Researcher: The target is the ribonuclease VapC from Halobacteria. The site mixes hydrophobic helix surfaces with acidic and basic side chains, so a binder has to cover the greasy parts while accommodating charges of both signs. How does a 76-residue minibinder manage that?

The target sequence is: MGGCQTSVLVDIDRGGVDGKVAALDEAGRHAISIVTVTELRLGVDLQYERGTDRHQQAIDDLDRLLPRFDVLPISRPVATTAATIIATLRQAGRPLDDLHDAYIAATARTRDLPVLTANVDHFDRIDDLRVVDWETF

The starting binder is: NEMKEMMEEMLEELEEMLKEEKNGKIIRNILALIMLLKFLLEEDEDDNDEIFKVIYEEYKEAKEEVKEEEEEEKKQ

Predicted structure:
């Protein structure tokens, strides 16, 4: 029974790799999108100058964190689903502010995973998605 | 083919825009488009047209946002 908890797709923003992520390791192995990995690396490069100790420390922190997850790729079903989400919302007059949310949702739907996020309201417009708030996890 | 050539030109332009851009939201959206374009360029599949149409619309929006940002800087 100890392995019965459903894995989640973790939606980490650039400021969100703190103690809550560490607690996930105790609950089992979870997933993260390659899009989120890329955004986290970009965030380090935008916040810290390459060649500085602070930049290196931030990279080291990511290198310790990211191997704890199953990193999920952009697959054709993910790409197709993400494009459909983006187009549908734009046609409805409710376009996404952040395109990466479509990737997260598409990955979650394709892999049948709930999304664990601090930004529940980002996903309110996206149908057929199980969303779990960090605050209640 | 002609769509592939368009995608390669769009990719080059987005990568150049990324070098100059400082707005984090715009950067993230440019990166999201780059990742999907690179996926499409690696995958020669029948339904790429549908995905491409979505990318093209969002690419036009990204260009307009960059242009608007540049105009605001000139007013200062």
């Amino acid at each position: 029974m100890g392995g019965c908890q459903t894995s989640v797709l973790v939606d980490i923003d650039r400021g969100g790799v703190d103690g809550k992520v560490a607690a996930l390791d105790e609950a089992g192995r979870h997933a993260i999108s390659i899009v989120t990995v890329t955004e986290l690396r970009l965030g380090v490069d935008l916040q810290y100058e390459r060649g500085t100790d602070r930049h290196q420390q931030a990279i080291d922190d990511l290198d310790r964190l990211l191997p704890r997850f199953d990193v999920l790729p952009i697959s054709r079903p993910v790409a197709t689903t993400a494009a459909t989400i983006i187009a549908t919302l734009r046609q409805a007059g409710r376009p996404l502010d952040d395109l990466h949310d479509a990737y997260i949702a598409a990955t979650a739907r394709t892999r049948d995973l709930p999304v664990l996020t601090a930004n529940v309201d980002h996903f309110d417009r996206i149908d057929d998605l199980r969303v779990v708030d960090w605050e209640t996890f | 083919n002609e769509m592939k050539e368009m995608m390669e030109e769009m990719l080059e332009e987005l990568e150049e825009m990324l070098k100059e851009e400082k707005n984090g939201k715009i950067i993230r959206n440019i990166l999201a488009l780059i990742m999907l374009l690179k996926f499409l360029l690696e995958e020669d599949e029948d339904d790429n047209d549908e995905i491409f149409k979505v990318i093209y619309e969002e690419y036009k929006e990204a260009k307009e946002e960059v242009k608007e940002e540049e105009e605001e800087e000139k007013k200062q």

Modeller: Its second helix lies against the target's Val35, Thr38, Leu99 and Tyr103 and reaches the acidic Asp97 and Asp98. Its third helix runs along the target's Ala83, Ile86 and Arg90, and the connecting loop meets the target's Arg76. All structures and binding effects here are computed, not measured. Each mutant is built on the current lead and compared with it, beginning with the starting binder.

Researcher: What happens on changing the binder's glutamate 58 to leucine? The glutamate rests on the target's Ile86 and Leu99 and forms a salt bridge with Arg90.

Modeller: The mutant scores far below the current lead, and the prediction finds no reliable way to place it. Leucine could suit the hydrophobic neighbours, but it cannot pair with Arg90, which may be the decisive loss.

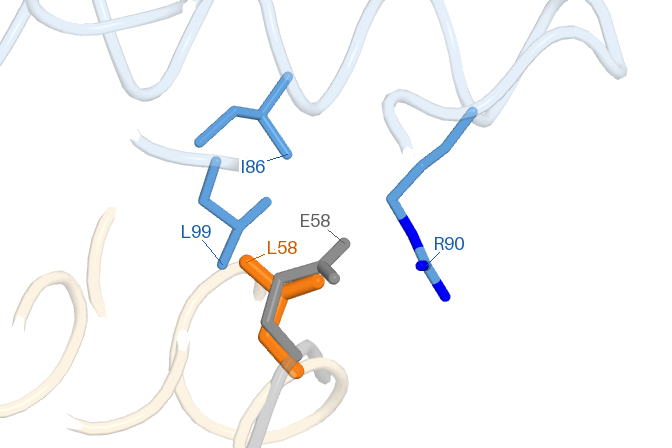
Glutamate 58 to leucine beside the target's Ile86, Arg90 and Leu99, with the old side chain gray, the new one orange and target residues blue. Each close-up shows one of several predicted models, with close polar atoms joined by dashes; a bond that most other predictions lack is treated as absent in the text.

Researcher: Also on the third helix, Val54 sits against the target's Ala83 and Ile86. What about valine 54 to tyrosine?

Modeller: It is predicted to bind far worse, again without a trustworthy bound arrangement. The helices probably approach too closely here to admit an aromatic ring.

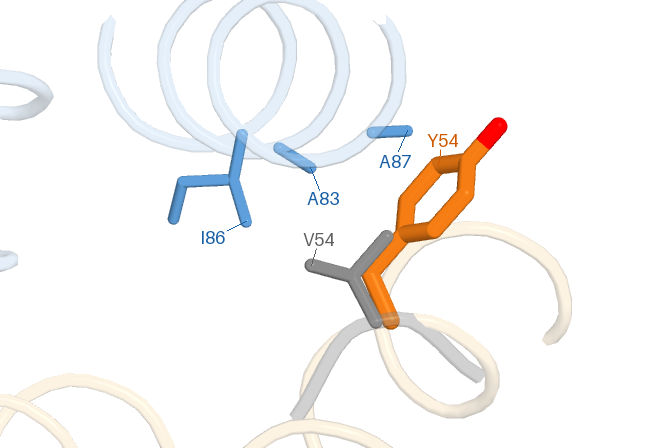
Valine 54 to tyrosine, with the target's Ala83, Ile86 and Ala87.

Researcher: And glutamate 65 to lysine, further along that helix, where the glutamate makes no lasting contact with the target?

Modeller: This replacement is predicted to be helpful, and the mutant becomes the current lead. Lys65 has no steady partner on the target either, so contacts do not explain the gain. Easing charge repulsion within a glutamate-rich helix is one possibility.

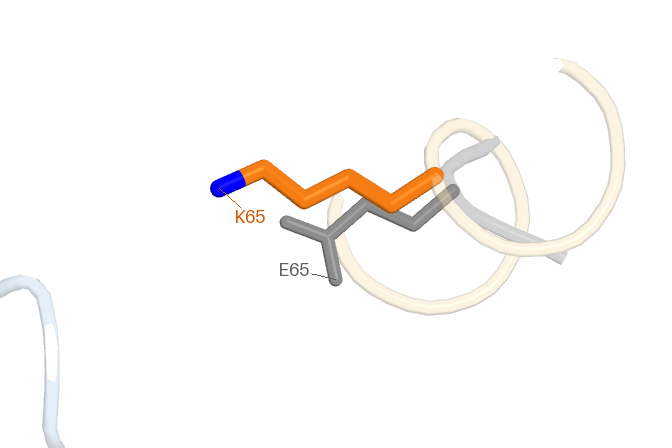
Glutamate 65 to lysine, with no target residue near enough to be drawn.

Researcher: In the binder's loop, Glu45 leans on the target's Arg76. How does glutamate 45 to aspartate fare?

Modeller: The calculation disfavors it. Asp45 stays against Arg76 and even adds a salt bridge, so the local contacts give no reason for the decline.

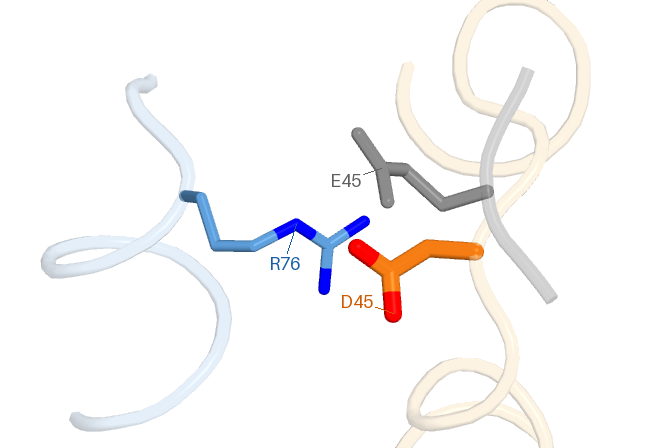
Glutamate 45 to aspartate, next to the target's Arg76.

Researcher: Take arginine 28 to lysine together with methionine 35 to histidine. In the current lead, Arg28 forms salt bridges with the target's Glu39 and Asp98, hydrogen bonds to His100 and lies against the like-charged Arg14. Met35 nestles among the target's Ile34, Val35, Thr38 and Ile74.

Modeller: The pair scores below the current lead. Lys28 keeps the Asp98 bridge but loses the Glu39 bridge and the hydrogen bond. His35 touches the target's Val35, Ile74 and Tyr103, leaving Ile34 and Thr38. Either the thinner polar network or the altered packing could be responsible.

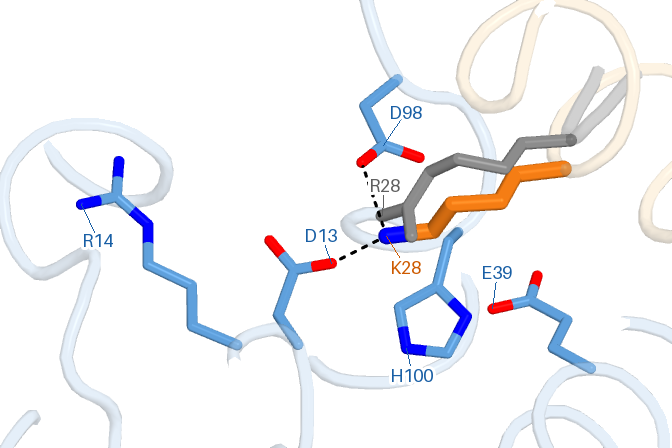
Arginine 28 to lysine, with the target's Arg14, Glu39, Asp98 and His100.

Researcher: The binder's Leu31 covers the target's Thr38, Glu39 and Leu42. What does leucine 31 to glycine do?

Modeller: Binding is predicted to be worse. Gly31 makes no persistent contact, and the binder's Arg28 loses its hydrogen bond to His100. Removing the side chain probably leaves a gap, and glycine also tends to destabilize helices.

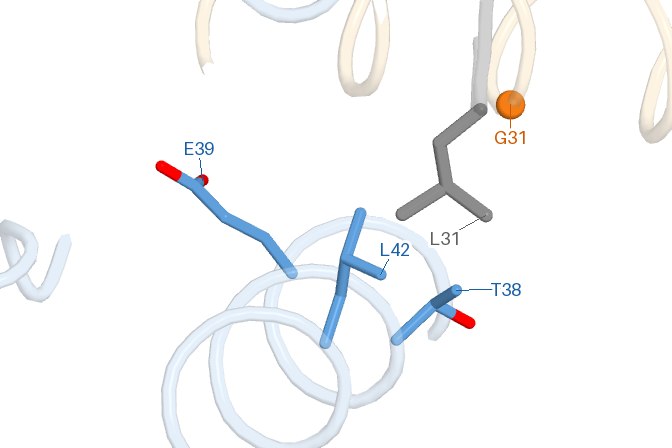
Leucine 31 to glycine, opposite the target's Thr38, Glu39 and Leu42.

Researcher: What about phenylalanine 39 to isoleucine? The binder's ring lies across the target's Ile74, Ser75, Arg76 and Ala79.

Modeller: That is predicted to be harmless, scoring about level with the current lead, which stays in place. Ile39 retains all of those neighbours except Ser75, while the binder's Met35 shifts toward the target's Tyr103. The patch seems to need hydrophobic cover more than an aromatic ring.

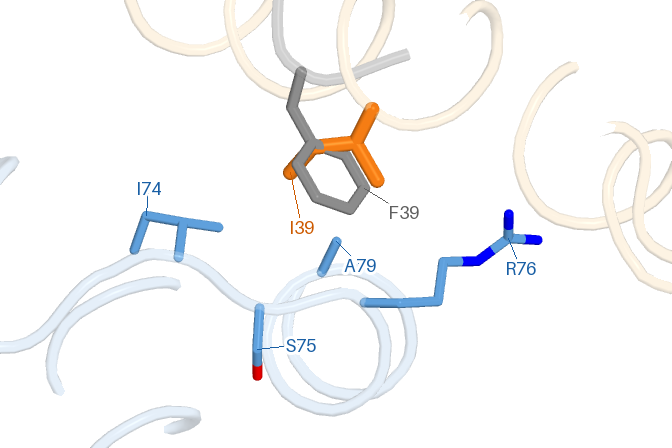
Phenylalanine 39 to isoleucine, with the target's Ile74, Ser75, Arg76 and Ala79.

Researcher: Consider methionine 35 to valine by itself, at the position that meets the target's Ile34, Val35, Thr38 and Ile74.

Modeller: The calculation strongly disfavors it. The new valine touches only the target's Ile74 and Tyr103. It is hydrophobic, but short and branched near the backbone, so it probably cannot reach as far into the patch as flexible methionine.

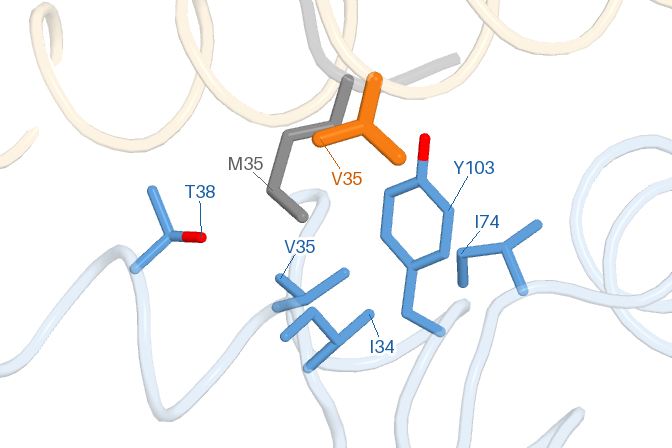
Methionine 35 to valine, with the target's Ile34, Val35, Thr38, Ile74 and Tyr103.

Researcher: Valine 54 to isoleucine adds just one carbon against the target's Ala83 and Ile86. What is the effect?

Modeller: This mutant scores far below the current lead. Ile54 keeps both neighbours and gains Ala87, but the binder's Leu36 loses its packing on Tyr103, and Ile51 leaves the target's Ala79. Together with the tyrosine result, this suggests that extra bulk here pushes other parts of the interface out of position.

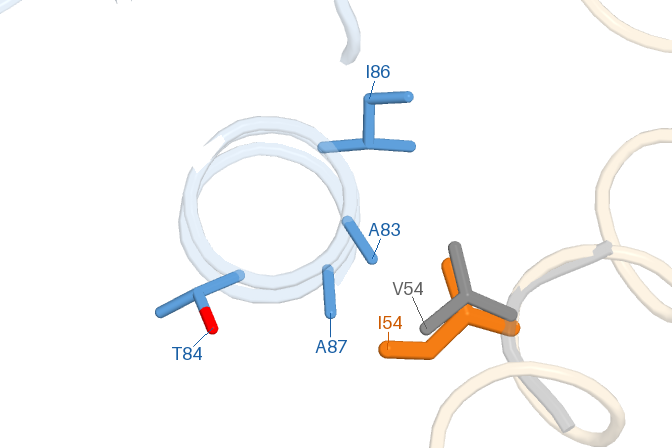
Valine 54 to isoleucine, with the target's Ala83, Ile86 and Ala87.

Researcher: Suppose phenylalanine 39 to leucine is combined with valine 54 to alanine. These residues cover the target's Ile74-to-Ala79 patch and its Ala83 and Ile86, respectively.

Modeller: The combination is predicted to be harmful. Leu39 holds Ile74 and Ala79 but drops Ser75 and Arg76, and Ala54 touches only Ala87. A new hydrogen bond from the binder's Glu50 to the target's Gln91 apparently does not compensate. Reduced packing is a plausible cause, though the two replacements cannot be judged separately.

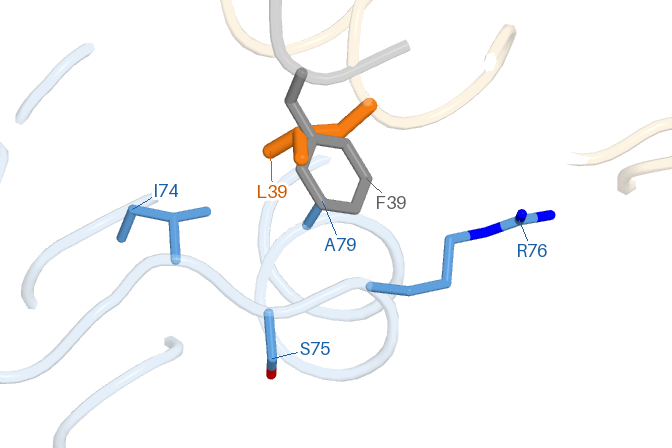
Phenylalanine 39 to leucine, with the target's Ile74, Ser75, Arg76 and Ala79.

Researcher: How about glutamate 43 to glutamine with glutamate 58 to tryptophan? Glu43 only grazes the target's Arg76, while Glu58 bridges to Arg90 and rests on Ile86 and Leu99.

Modeller: Predicted binding is far worse, and no dependable complex emerges. Since leucine at 58 did the same alone, I suspect the lost acid there, but a contribution from Gln43 cannot be excluded.

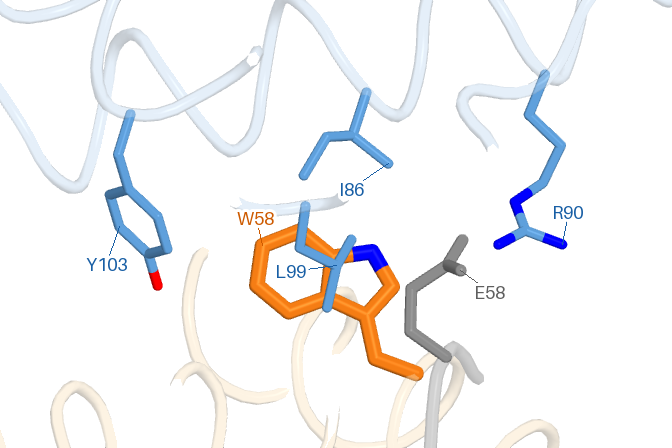
Glutamate 58 to tryptophan, with the target's Ile86, Arg90, Leu99 and Tyr103.

Researcher: And glutamate 43 to arginine with glutamate 61 to lysine? Glu43 has that faint contact with the target's Arg76, and Glu61 packs against Arg90 and forms a salt bridge with it.

Modeller: Together they are strongly disfavored by the calculation. Arg43 still just brushes Arg76, while Lys61 leaves Arg90 and only skims the target's Pro95 and Leu96. Both replacements put positive charge near a target arginine, and the broken bridge probably matters, although neither is isolated.

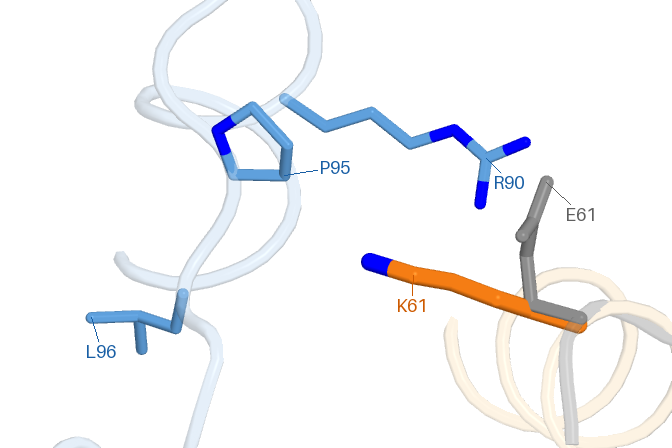
Glutamate 61 to lysine, with the target's Arg90, Pro95 and Leu96.

Researcher: The binder's Asn29 hydrogen bonds to the backbone of the target's Asp97 and Leu99, and also packs against Leu99. What comes of asparagine 29 to arginine?

Modeller: It scores below the current lead. Arg29 still touches Leu99, but trades the original hydrogen bonds for one to the Leu96 backbone and brings its charge near the target's Arg90. It seems too long to reproduce the amide's fit.

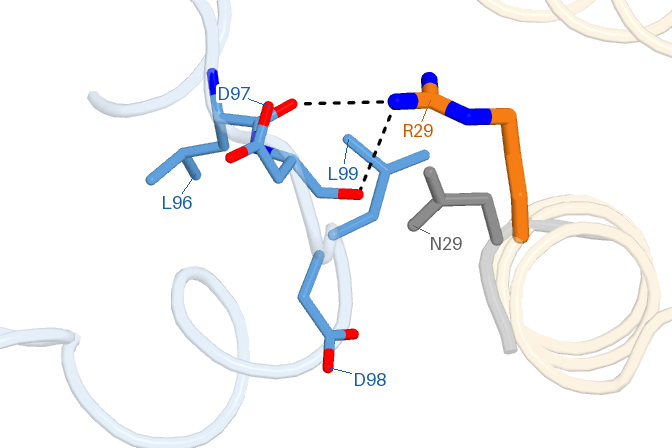
Asparagine 29 to arginine, beside the target's Leu96, Asp97, Asp98 and Leu99.

Researcher: And asparagine 29 to glutamate, facing that same stretch of target backbone?

Modeller: That one is predicted to bind far worse. Glu29 is left with only marginal contact to Asp97 and Leu99. A carboxylate cannot donate hydrogen bonds as the amide does, and the target's Asp97 and Asp98 probably repel it.

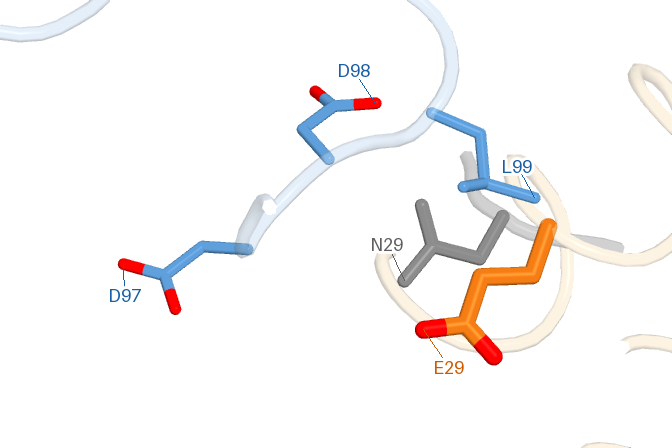
Asparagine 29 to glutamate, beside the target's Asp97, Asp98 and Leu99.

Researcher: In the current lead, the binder's Lys25 only just reaches the target's Asp98. What about lysine 25 to arginine?

Modeller: The calculation favors it, so this mutant is now the current lead. Arg25 lies against Asp97 and forms a salt bridge with Asp98. Its longer reach and broad charged tip probably suit this acidic loop, even though the binder's Arg28 gives up its Glu39 bridge and His100 hydrogen bond.

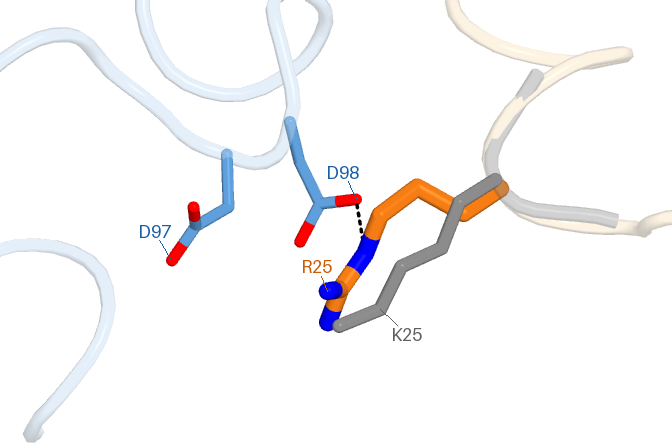
Lysine 25 to arginine, with the target's Asp97 and Asp98.

Researcher: What does methionine 35 to arginine do among the target's Ile34, Val35, Thr38 and Ile74?

Modeller: It is predicted to be harmful. Arg35 hydrogen bonds to Thr38 and touches Ile74, but loses the target's Ile34 and Val35. Arginine has the length, yet its charge is probably a poor match for this largely nonpolar patch.

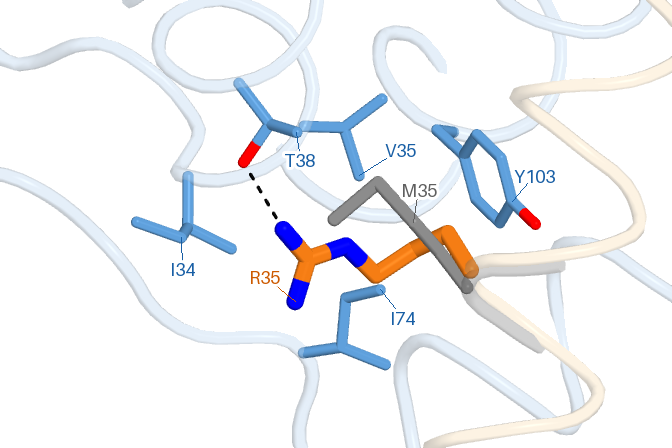
Methionine 35 to arginine, with the target's Ile34, Val35, Thr38, Ile74 and Tyr103.

Researcher: Consider leucine 36 to methionine with glutamate 45 to aspartate. Leu36 contacts the target's Ala79 and Tyr103, with a backbone hydrogen bond to the tyrosine, and Glu45 leans on Arg76.

Modeller: This mutant scores above the current lead and replaces it. Met36 keeps both packing partners without the hydrogen bond. Asp45 and the binder's Glu43 both form salt bridges with Arg76, and Val54 gains contact with the target's Ala87. Flexible methionine may let the interface settle differently. However, Asp45 alone was disfavored in an earlier lead and Met36 is untested alone, so the credit belongs to the pair.

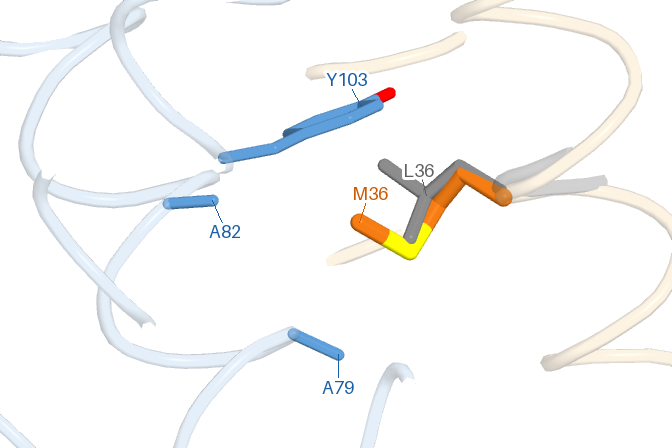
Leucine 36 to methionine, with the target's Ala79, Ala82 and Tyr103.

Researcher: What about arginine 28 to proline? The binder's Arg28 now bridges to the target's Asp98 and lies against Arg14, Glu39 and His100.

Modeller: Binding is predicted to be worse. Pro28 scarcely reaches Arg14, Glu39 or Asp98, and the binder's Arg25 also loses its hold on Asp97 and Asp98. Besides removing the charge, proline may distort the helix that carries both residues.

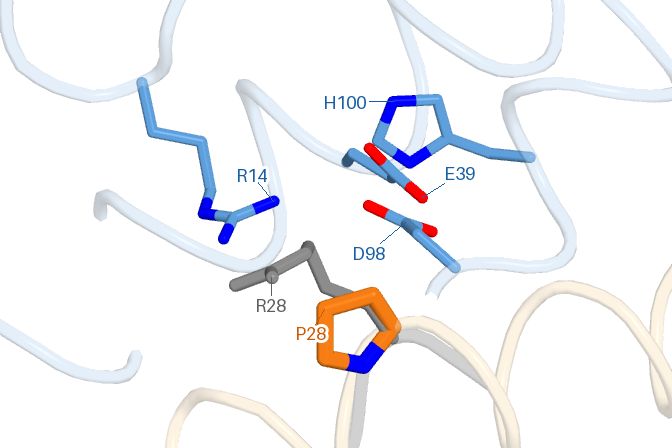
Arginine 28 to proline, with the target's Arg14, Glu39, Asp98 and His100.

Researcher: Which design comes out best overall?

Modeller: The one carrying lysine 25 to arginine, leucine 36 to methionine, glutamate 45 to aspartate and glutamate 65 to lysine. It scores far above the starting binder, and its interface is predicted with confidence.

Its sequence is: NEMKEMMEEMLEELEEMLKEEKNGRIIRNILALIMMLKFLLEEDDDDNDEIFKVIYEEYKEAKEKVKEEEEEEKKQ

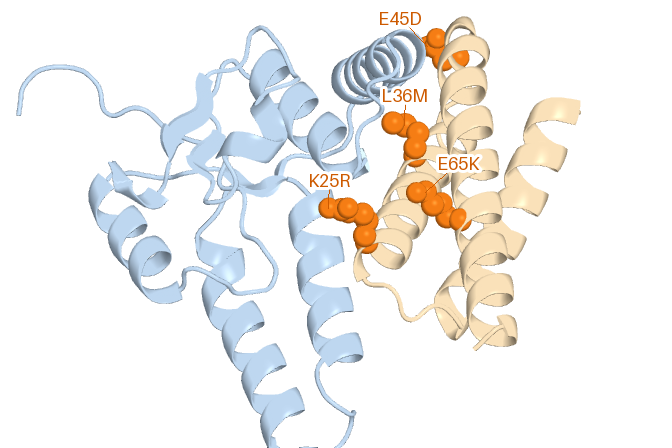
The whole final complex, with the target pale blue, the binder pale orange and side chains that differ from the start as orange spheres.

Researcher: So what does this target want from a binder?

Modeller: The predictions favor a closely fitted hydrophobic centre with matched charges around it. On the binder, that means leucine at 31, long nonpolar methionine at 35, phenylalanine or isoleucine at 39, and a compact valine at 54. Arginines at 25 and 28 meet the target's Asp98, while Asn29 supplies a small neutral amide for the neighbouring backbone. Glutamates at 58 and 61 pair with the target's Arg90. Acids at 43 and 45 meet its Arg76, though Asp45 is favored only in the design that also has Met36. Lys65 is favored without any steady contact.

The predictions disfavor extra bulk at 54, a short or charged side chain at 35, either charge at 29, glycine at 31, proline at 28, and mutants that give up an acid facing Arg90.